Q: The target is cerato-platanin from Marasmiaceae: MKFISLLNSLALATATLAVDVAWDSAYDNPNGALTTVACSTGANGLITRFNFQKFSDIPSFPFIGGAPNILGFDSPACGACWEISYTNETGITKTVHFTGIDVGGTNFVTGQGALNQLTNGRAVELGIAPVTATAVGASACGLPA

The starting minibinder is: QPPRTPEEEDSELAFLERFIRRYENGSPSPRAMFMASEFGRQLYREFKARYAELRARKARREQ

Modelled complex:
Amino acid sequence: MKFISLLNSLALATATLAVDVAWDSAYDNPNGALTTVACSTGANGLITRFNFQKFSDIPSFPFIGGAPNILGFDSPACGACWEISYTNETGITKTVHFTGIDVGGTNFVTGQGALNQLTNGRAVELGIAPVTATAVGASACGLPA
Amino acid sequence: QPPRTPEEEDSELAFLERFIRRYENGSPSPRAMFMASEFGRQLYREFKARYAELRARKARREQ
């Protein structure tokens, strides 16, 4: 009996973060200008890569905002897609796909409306929501690879 | 990396100006300003220095 090698069955590792999401109403504005965020021009910016101009041009809008791995202008992390899940006190989970476009500090930051969709209307009550976040392929956010 | 163009530097200036203004003045949402941490204070210092550099470069371009 011959054993088949399992080396080619190695799955891609995914990183899942236990992290927080805050809100900032600036990201609610569909006409918000990409020139005001870290991911605007430059090799990695969304104006340069996709000819976007405003927040509503981003396919995952309103699920956009600051990400903790975006450290400044034209970050290599610009446009990364995250699967973000919030689980409430009764164990009900909601999941969204979020595009990083700005500096987030130690957290994700999205619009108040977006956080209300994720938390079933509790953005203001919570102020900051504990979530899990997993980096996923750009297509989950509607962006090309 | 190729040098940044004036357009890219102007985009970086716009980002830095917005970030610095929001940090110094506080946002309507205190959670949007997680920059009160030591990590955020370090980013602020770096962004202020970069802002000054790019403002000086812009002034020279416009002479």

A: Every structure and every effect on binding here is computed, reflecting how a structure prediction model rates the interface, and none is measured.

Q: What happens with E to L at binder position 12 and F to D at position 34?

A: E12 rests against target F73, while F34 grazes target G104 and T106. The variant scores far below the starting design. L12 keeps its contact and D34 hydrogen-bonds to target T106, but binder R4 loses its salt bridge to target D74. Either edit could be responsible, and neither is kept.

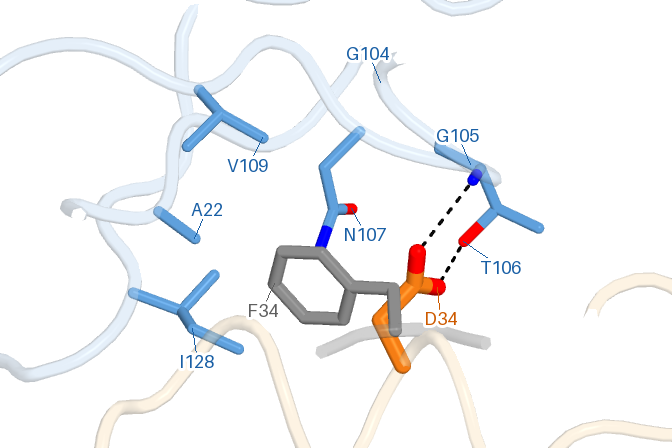
F to D at position 34, with the old side chain gray, the new one orange and target residues, including T106 and N107, blue. These views use one predicted model apiece and draw its polar contacts as dashes; only those that persist from model to model count as bonds in the text.

Q: What about F to L at position 15?

A: F15, in the first helix, nestles among target V37, A38, F73 and V103. Leucine ranks far lower, and the binder cannot be placed reliably. This hydrophobic patch probably needs a large ring to fill it.

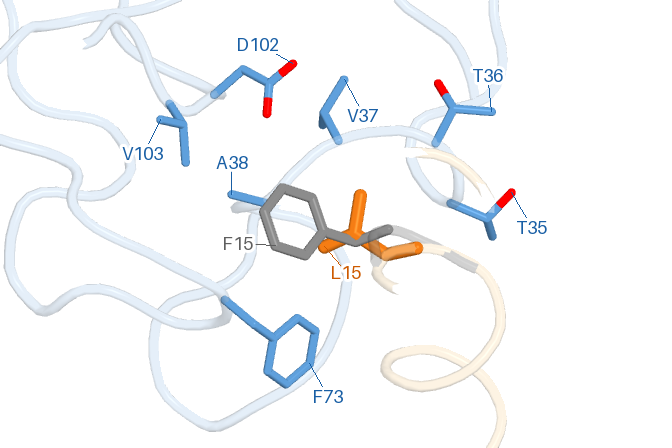
F to L at position 15, among target V37, A38, F73 and V103.

Q: And F to Y at that position?

A: With the same four neighbors at stake, tyrosine is predicted to bind worse. It hydrogen-bonds to target D102 but loses target V103, and binder R18 gives up its salt bridge to D102. Accommodating the hydroxyl may pull the ring out of place.

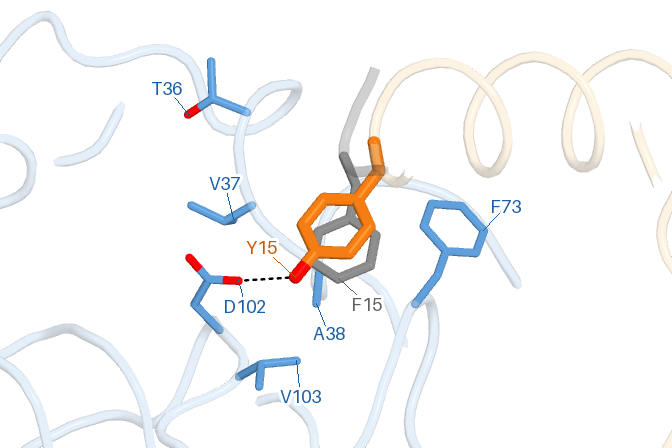
F to Y at position 15, near target F73, D102 and V103.

Q: How does L to E at position 43 fare?

A: L43, in the third helix, lightly brushes target L71 and V103. The variant scores below the start. Glutamate makes the same faint contacts, and its charge is probably unwelcome beside these nonpolar groups.

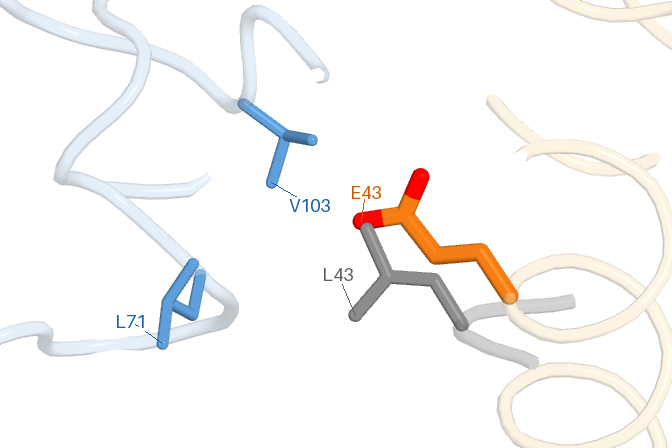
L to E at position 43, beside target L71 and V103.

Q: What does M to R at position 35 do?

A: M35, in the second helix, has no consistent partner on the target. The ranking is essentially unchanged, so methionine stays. Arginine finds no lasting partner either, which may explain the indifference.

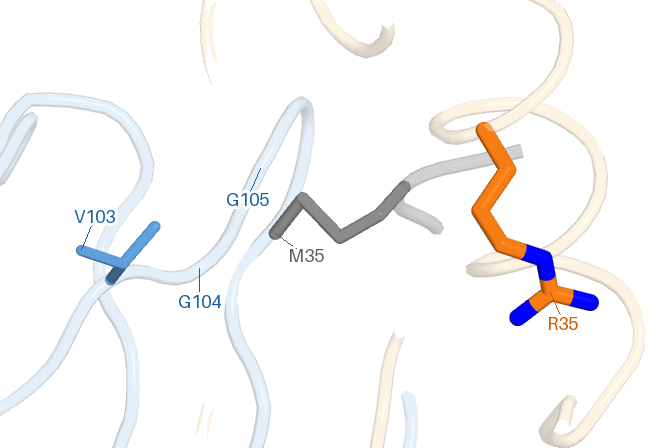
M to R at position 35, with target V103, G104 and G105.

Q: What about F to L at position 34?

A: F34 only skims target G104 and T106 from the second helix. Leucine ranks higher, and this variant becomes the current lead. L34 settles against target A22, N107 and I128, while binder R31 gains a backbone hydrogen bond with target W23. The smaller side chain seems to let this helix seat more closely.

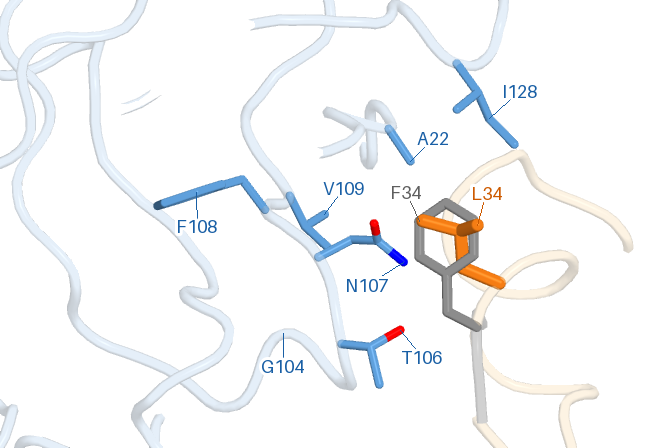
F to L at position 34, near target A22, N107 and I128.

Q: How about E to Q at position 12?

A: E12 lies against target F73. The variant scores about level with the current lead and is not kept. Glutamine preserves the contact, suggesting that the side chain's shape matters more here than its charge.

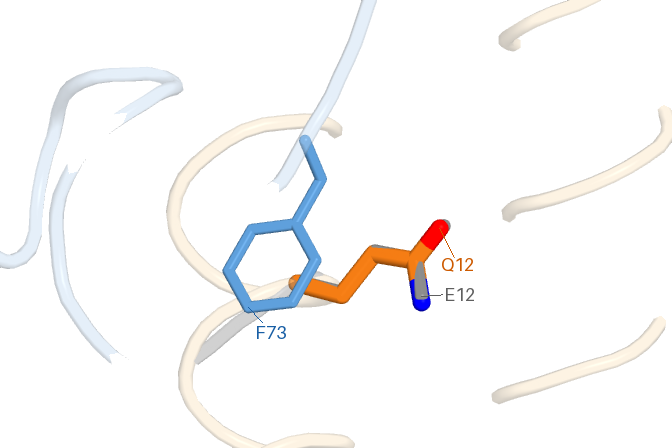
E to Q at position 12, beside target F73.

Q: And E to K at position 12 with L to T at position 34?

A: E12 touches target F73, and L34 meets target A22, N107 and I128. Predicted binding is far worse, and no dependable arrangement of the complex emerges. The charge reversal, the loss of leucine's nonpolar bulk or both could be to blame.

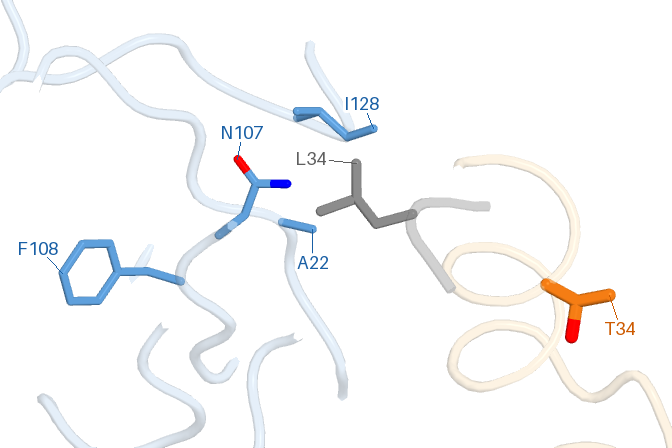
L to T at position 34, overlaid on the earlier design's pose, near target A22, N107 and I128.

Q: What comes of E to Y at position 12?

A: Glutamate's partner is again target F73. Tyrosine ranks lower than the current lead. It still reaches F73, but binder R4 loses both that ring and its salt bridge to target D74, perhaps because the bulkier neighbor crowds it out.

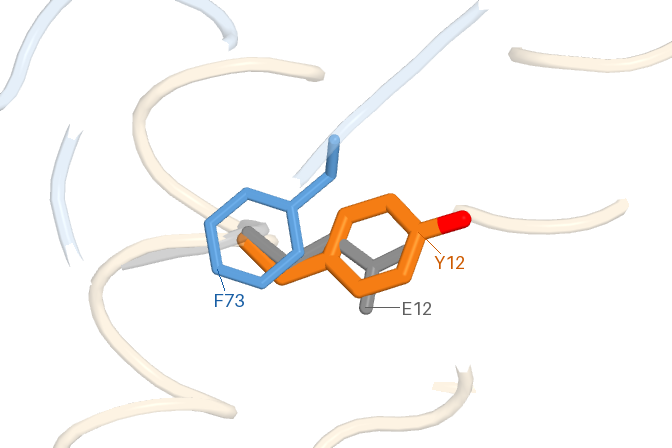
E to Y at position 12, next to target F73.

Q: What about L to Y at position 43?

A: In the current lead, L43 just reaches target L71, V103 and G105. The variant is predicted to bind worse. Tyrosine presses more fully on all three, yet binder M35 loses target G104 and G105, and binder F47 loses target G72. The ring may gain its own contacts by propping its neighbors away.

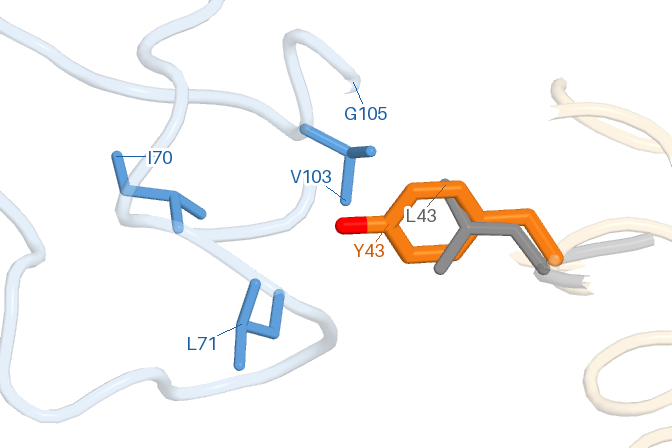
L to Y at position 43, with target L71, V103 and G105.

Q: How do L to V at position 34 and F to H at position 39 fare together?

A: L34 contacts target A22, N107 and I128, while F39, in the third helix, covers target G105 and T106. The pair roughly ties with the current lead and is dropped. V34 retains only N107, whereas H39 keeps both partners. Some change seems tolerable at these sites, though one edit could be offsetting the other.

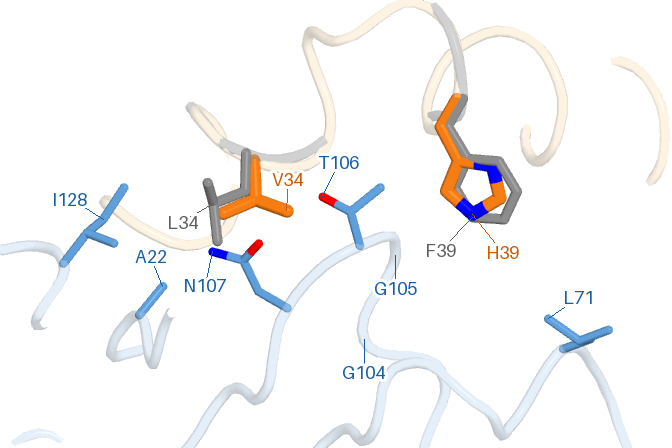
L to V at position 34 and F to H at position 39, near target G105, T106 and N107.

Q: And L to N at position 43?

A: L43 has glancing contact with target L71, V103 and G105. Asparagine scores far below the current lead. It no longer reaches L71, and binder M35 loses target G104 and G105. Taken with glutamate and tyrosine, this suggests a need for a medium-sized nonpolar residue, possibly to support the binder's own fold.

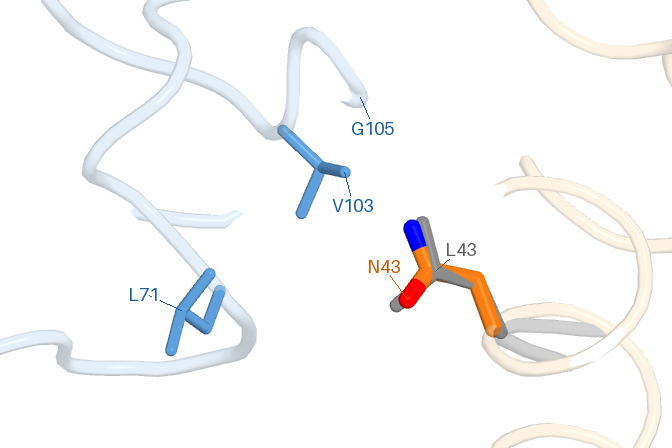
L to N at position 43, beside target L71, V103 and G105.

Q: What does E to L at position 7 do?

A: E7, early in the first helix, grazes target T41. The ranking hardly moves, and glutamate stays. Leucine makes the same marginal contact, so the site is probably too peripheral to matter much.

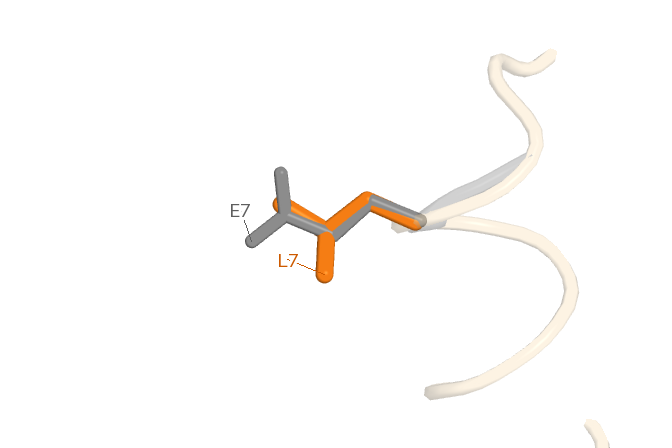
E to L at position 7, with no target residue close enough to show.

Q: What about R to Y at position 4 with A to I at position 14?

A: R4, in the opening loop, leans on target F73 and forms a salt bridge with target D74. A14 brushes target T35. This variant scores above the current lead, and both edits carry forward. Y4 keeps both partners, now hydrogen-bonding to D74, and I14 lightly touches target T35 and T36. A ring with a hydroxyl plausibly suits an aromatic and acidic pair, but the gain cannot be assigned to either edit alone.

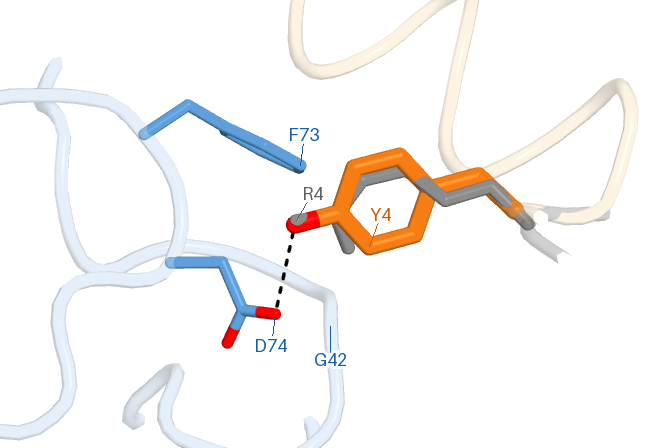
R to Y at position 4, near target G42, F73 and D74.

Q: How about P to S at position 30?

A: P30, near the start of the second helix, sits against target A22, W23 and G127. Serine is predicted to bind better and joins the current lead. Its backbone hydrogen-bonds to that of target W23. Elsewhere, binder I14 settles onto target T36 and binder F19 onto target V103, although salt bridges to target D24 disappear. Serine has the backbone NH that proline lacks and is less constrained, either of which could help it pair with the target strand.

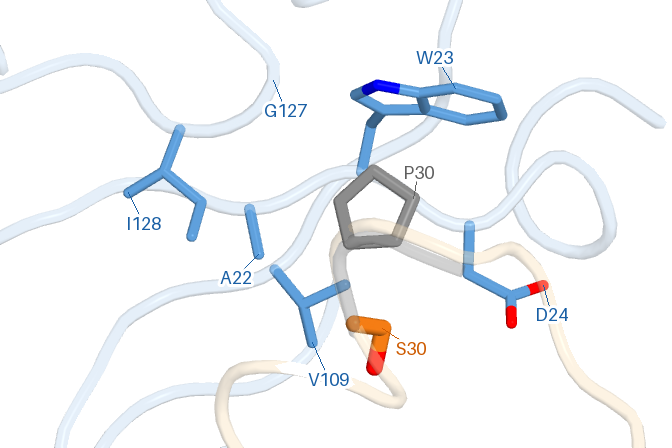
P to S at position 30, with target A22, W23, D24 and G127.

Q: And S to D at position 29?

A: S29 touches target W23 and hydrogen-bonds to the target backbone at W23 and G127. Aspartate ranks lower. Those bonds vanish, leaving only faint contact with G127, probably because a carboxylate cannot donate hydrogen bonds as serine's hydroxyl can.

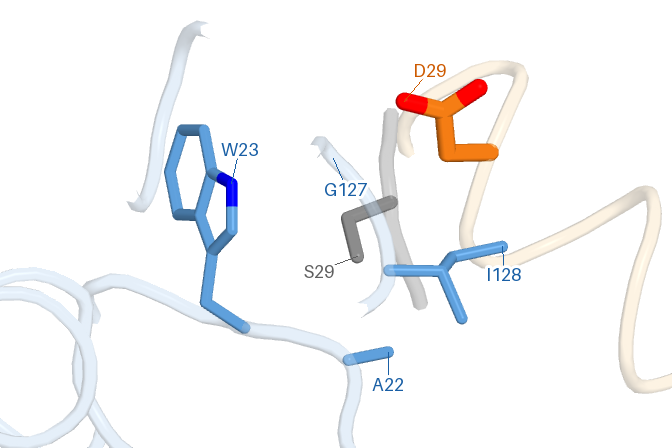
S to D at position 29, beside target W23 and G127.

Q: What happens with R to H at position 22 and S to R at position 29?

A: R22, in the first helix, lies against target D24, forms a salt bridge with target D102, and hydrogen-bonds to target Y27 and the backbone of target V103. S29 bonds to target W23 and G127. The variant ranks far lower, with no trustworthy placement on the target. Histidine probably lacks the reach and charge for arginine's network, and arginine may be too large at 29, but their effects cannot be separated.

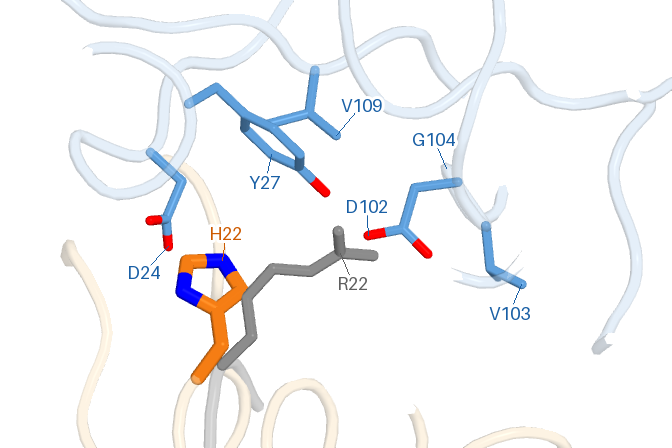
R to H at position 22, overlaid on the earlier design's pose, near target D24, Y27, D102 and V103.

Q: What about S to D at position 11 with F to L at position 39?

A: S11 hydrogen-bonds to target S40 and T41 and touches target F73, while F39 rests on target G105 and T106. Predicted binding is about the same, so neither edit is adopted. D11 loses the S40 bond but holds T41 and F73, and L39 keeps both partners, which may be enough to preserve the fit.

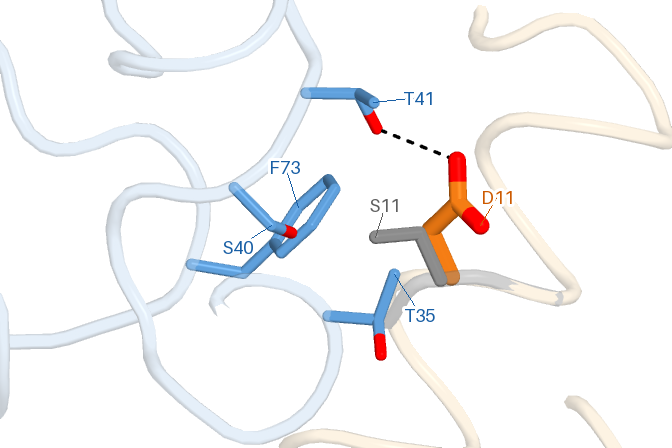
S to D at position 11, near target S40, T41 and F73.

Q: How does M to D at position 33 fare?

A: M33, in the second helix, lies against target N107 and I128. The variant ranks alongside the current lead, which stands. Aspartate keeps both, adds target A22 and hydrogen-bonds to N107, while binder S11 loses its bond to target S40. The cost of partly burying a charge may cancel the gains.

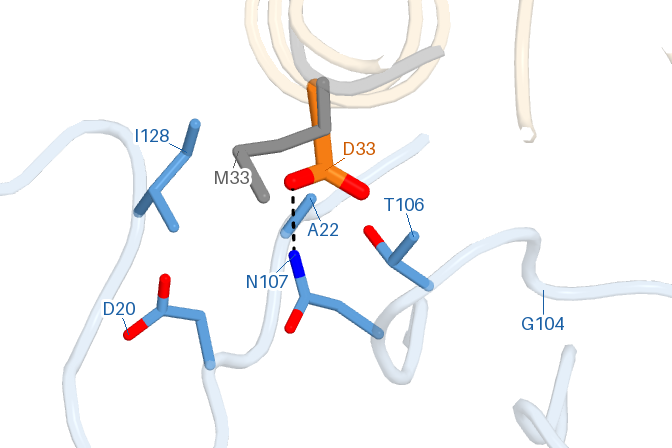
M to D at position 33, with target A22, N107 and I128.

Q: Which design ranks highest overall?

A: The one carrying Y4, I14, S30 and L34 scores far above the start and has a confidently predicted interface: QPPYTPEEEDSELIFLERFIRRYENGSPSSRAMLMASEFGRQLYREFKARYAELRARKARREQ

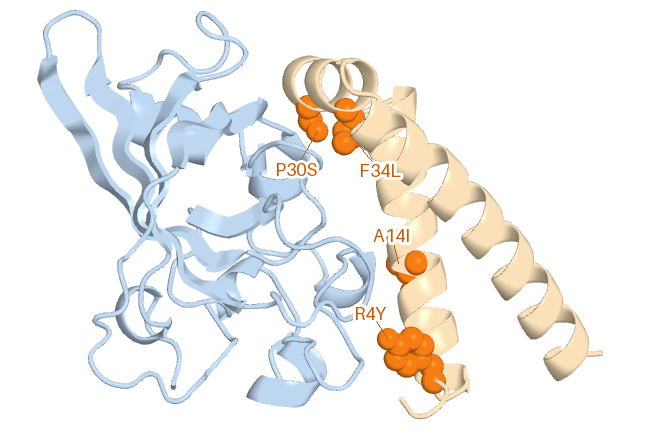
The whole final complex, with the target pale blue, the binder pale orange and side chains that differ from the start as orange spheres.

Q: What does this target want from a binder?

A: The predictions favor phenylalanine at binder position 15, filling the patch of target V37, A38, F73 and V103, with binder F19 and F47 also meeting V103. Binder R22 supplies a long, positive side chain for target D102. Binder Y4 and I14, favored as a pair, reach target F73 and D74 and target T35 and T36 respectively.

Near target W23, the models favor serines at binder positions 29 and 30 that hydrogen-bond to the target's backbone. They also favor leucine at 34 and 43, although neither is a main contact in the final complex, where binder M33 covers target N107 and I128. Binder positions 7, 11, 33, 35 and 39 appear more forgiving.

The changes predicted to weaken binding are a smaller or hydroxyl-bearing residue at 15, a bulky ring at 12, aspartate at 29, and a polar or larger residue at 43. An edit that adds contacts of its own can still rank lower when its neighbors lose theirs.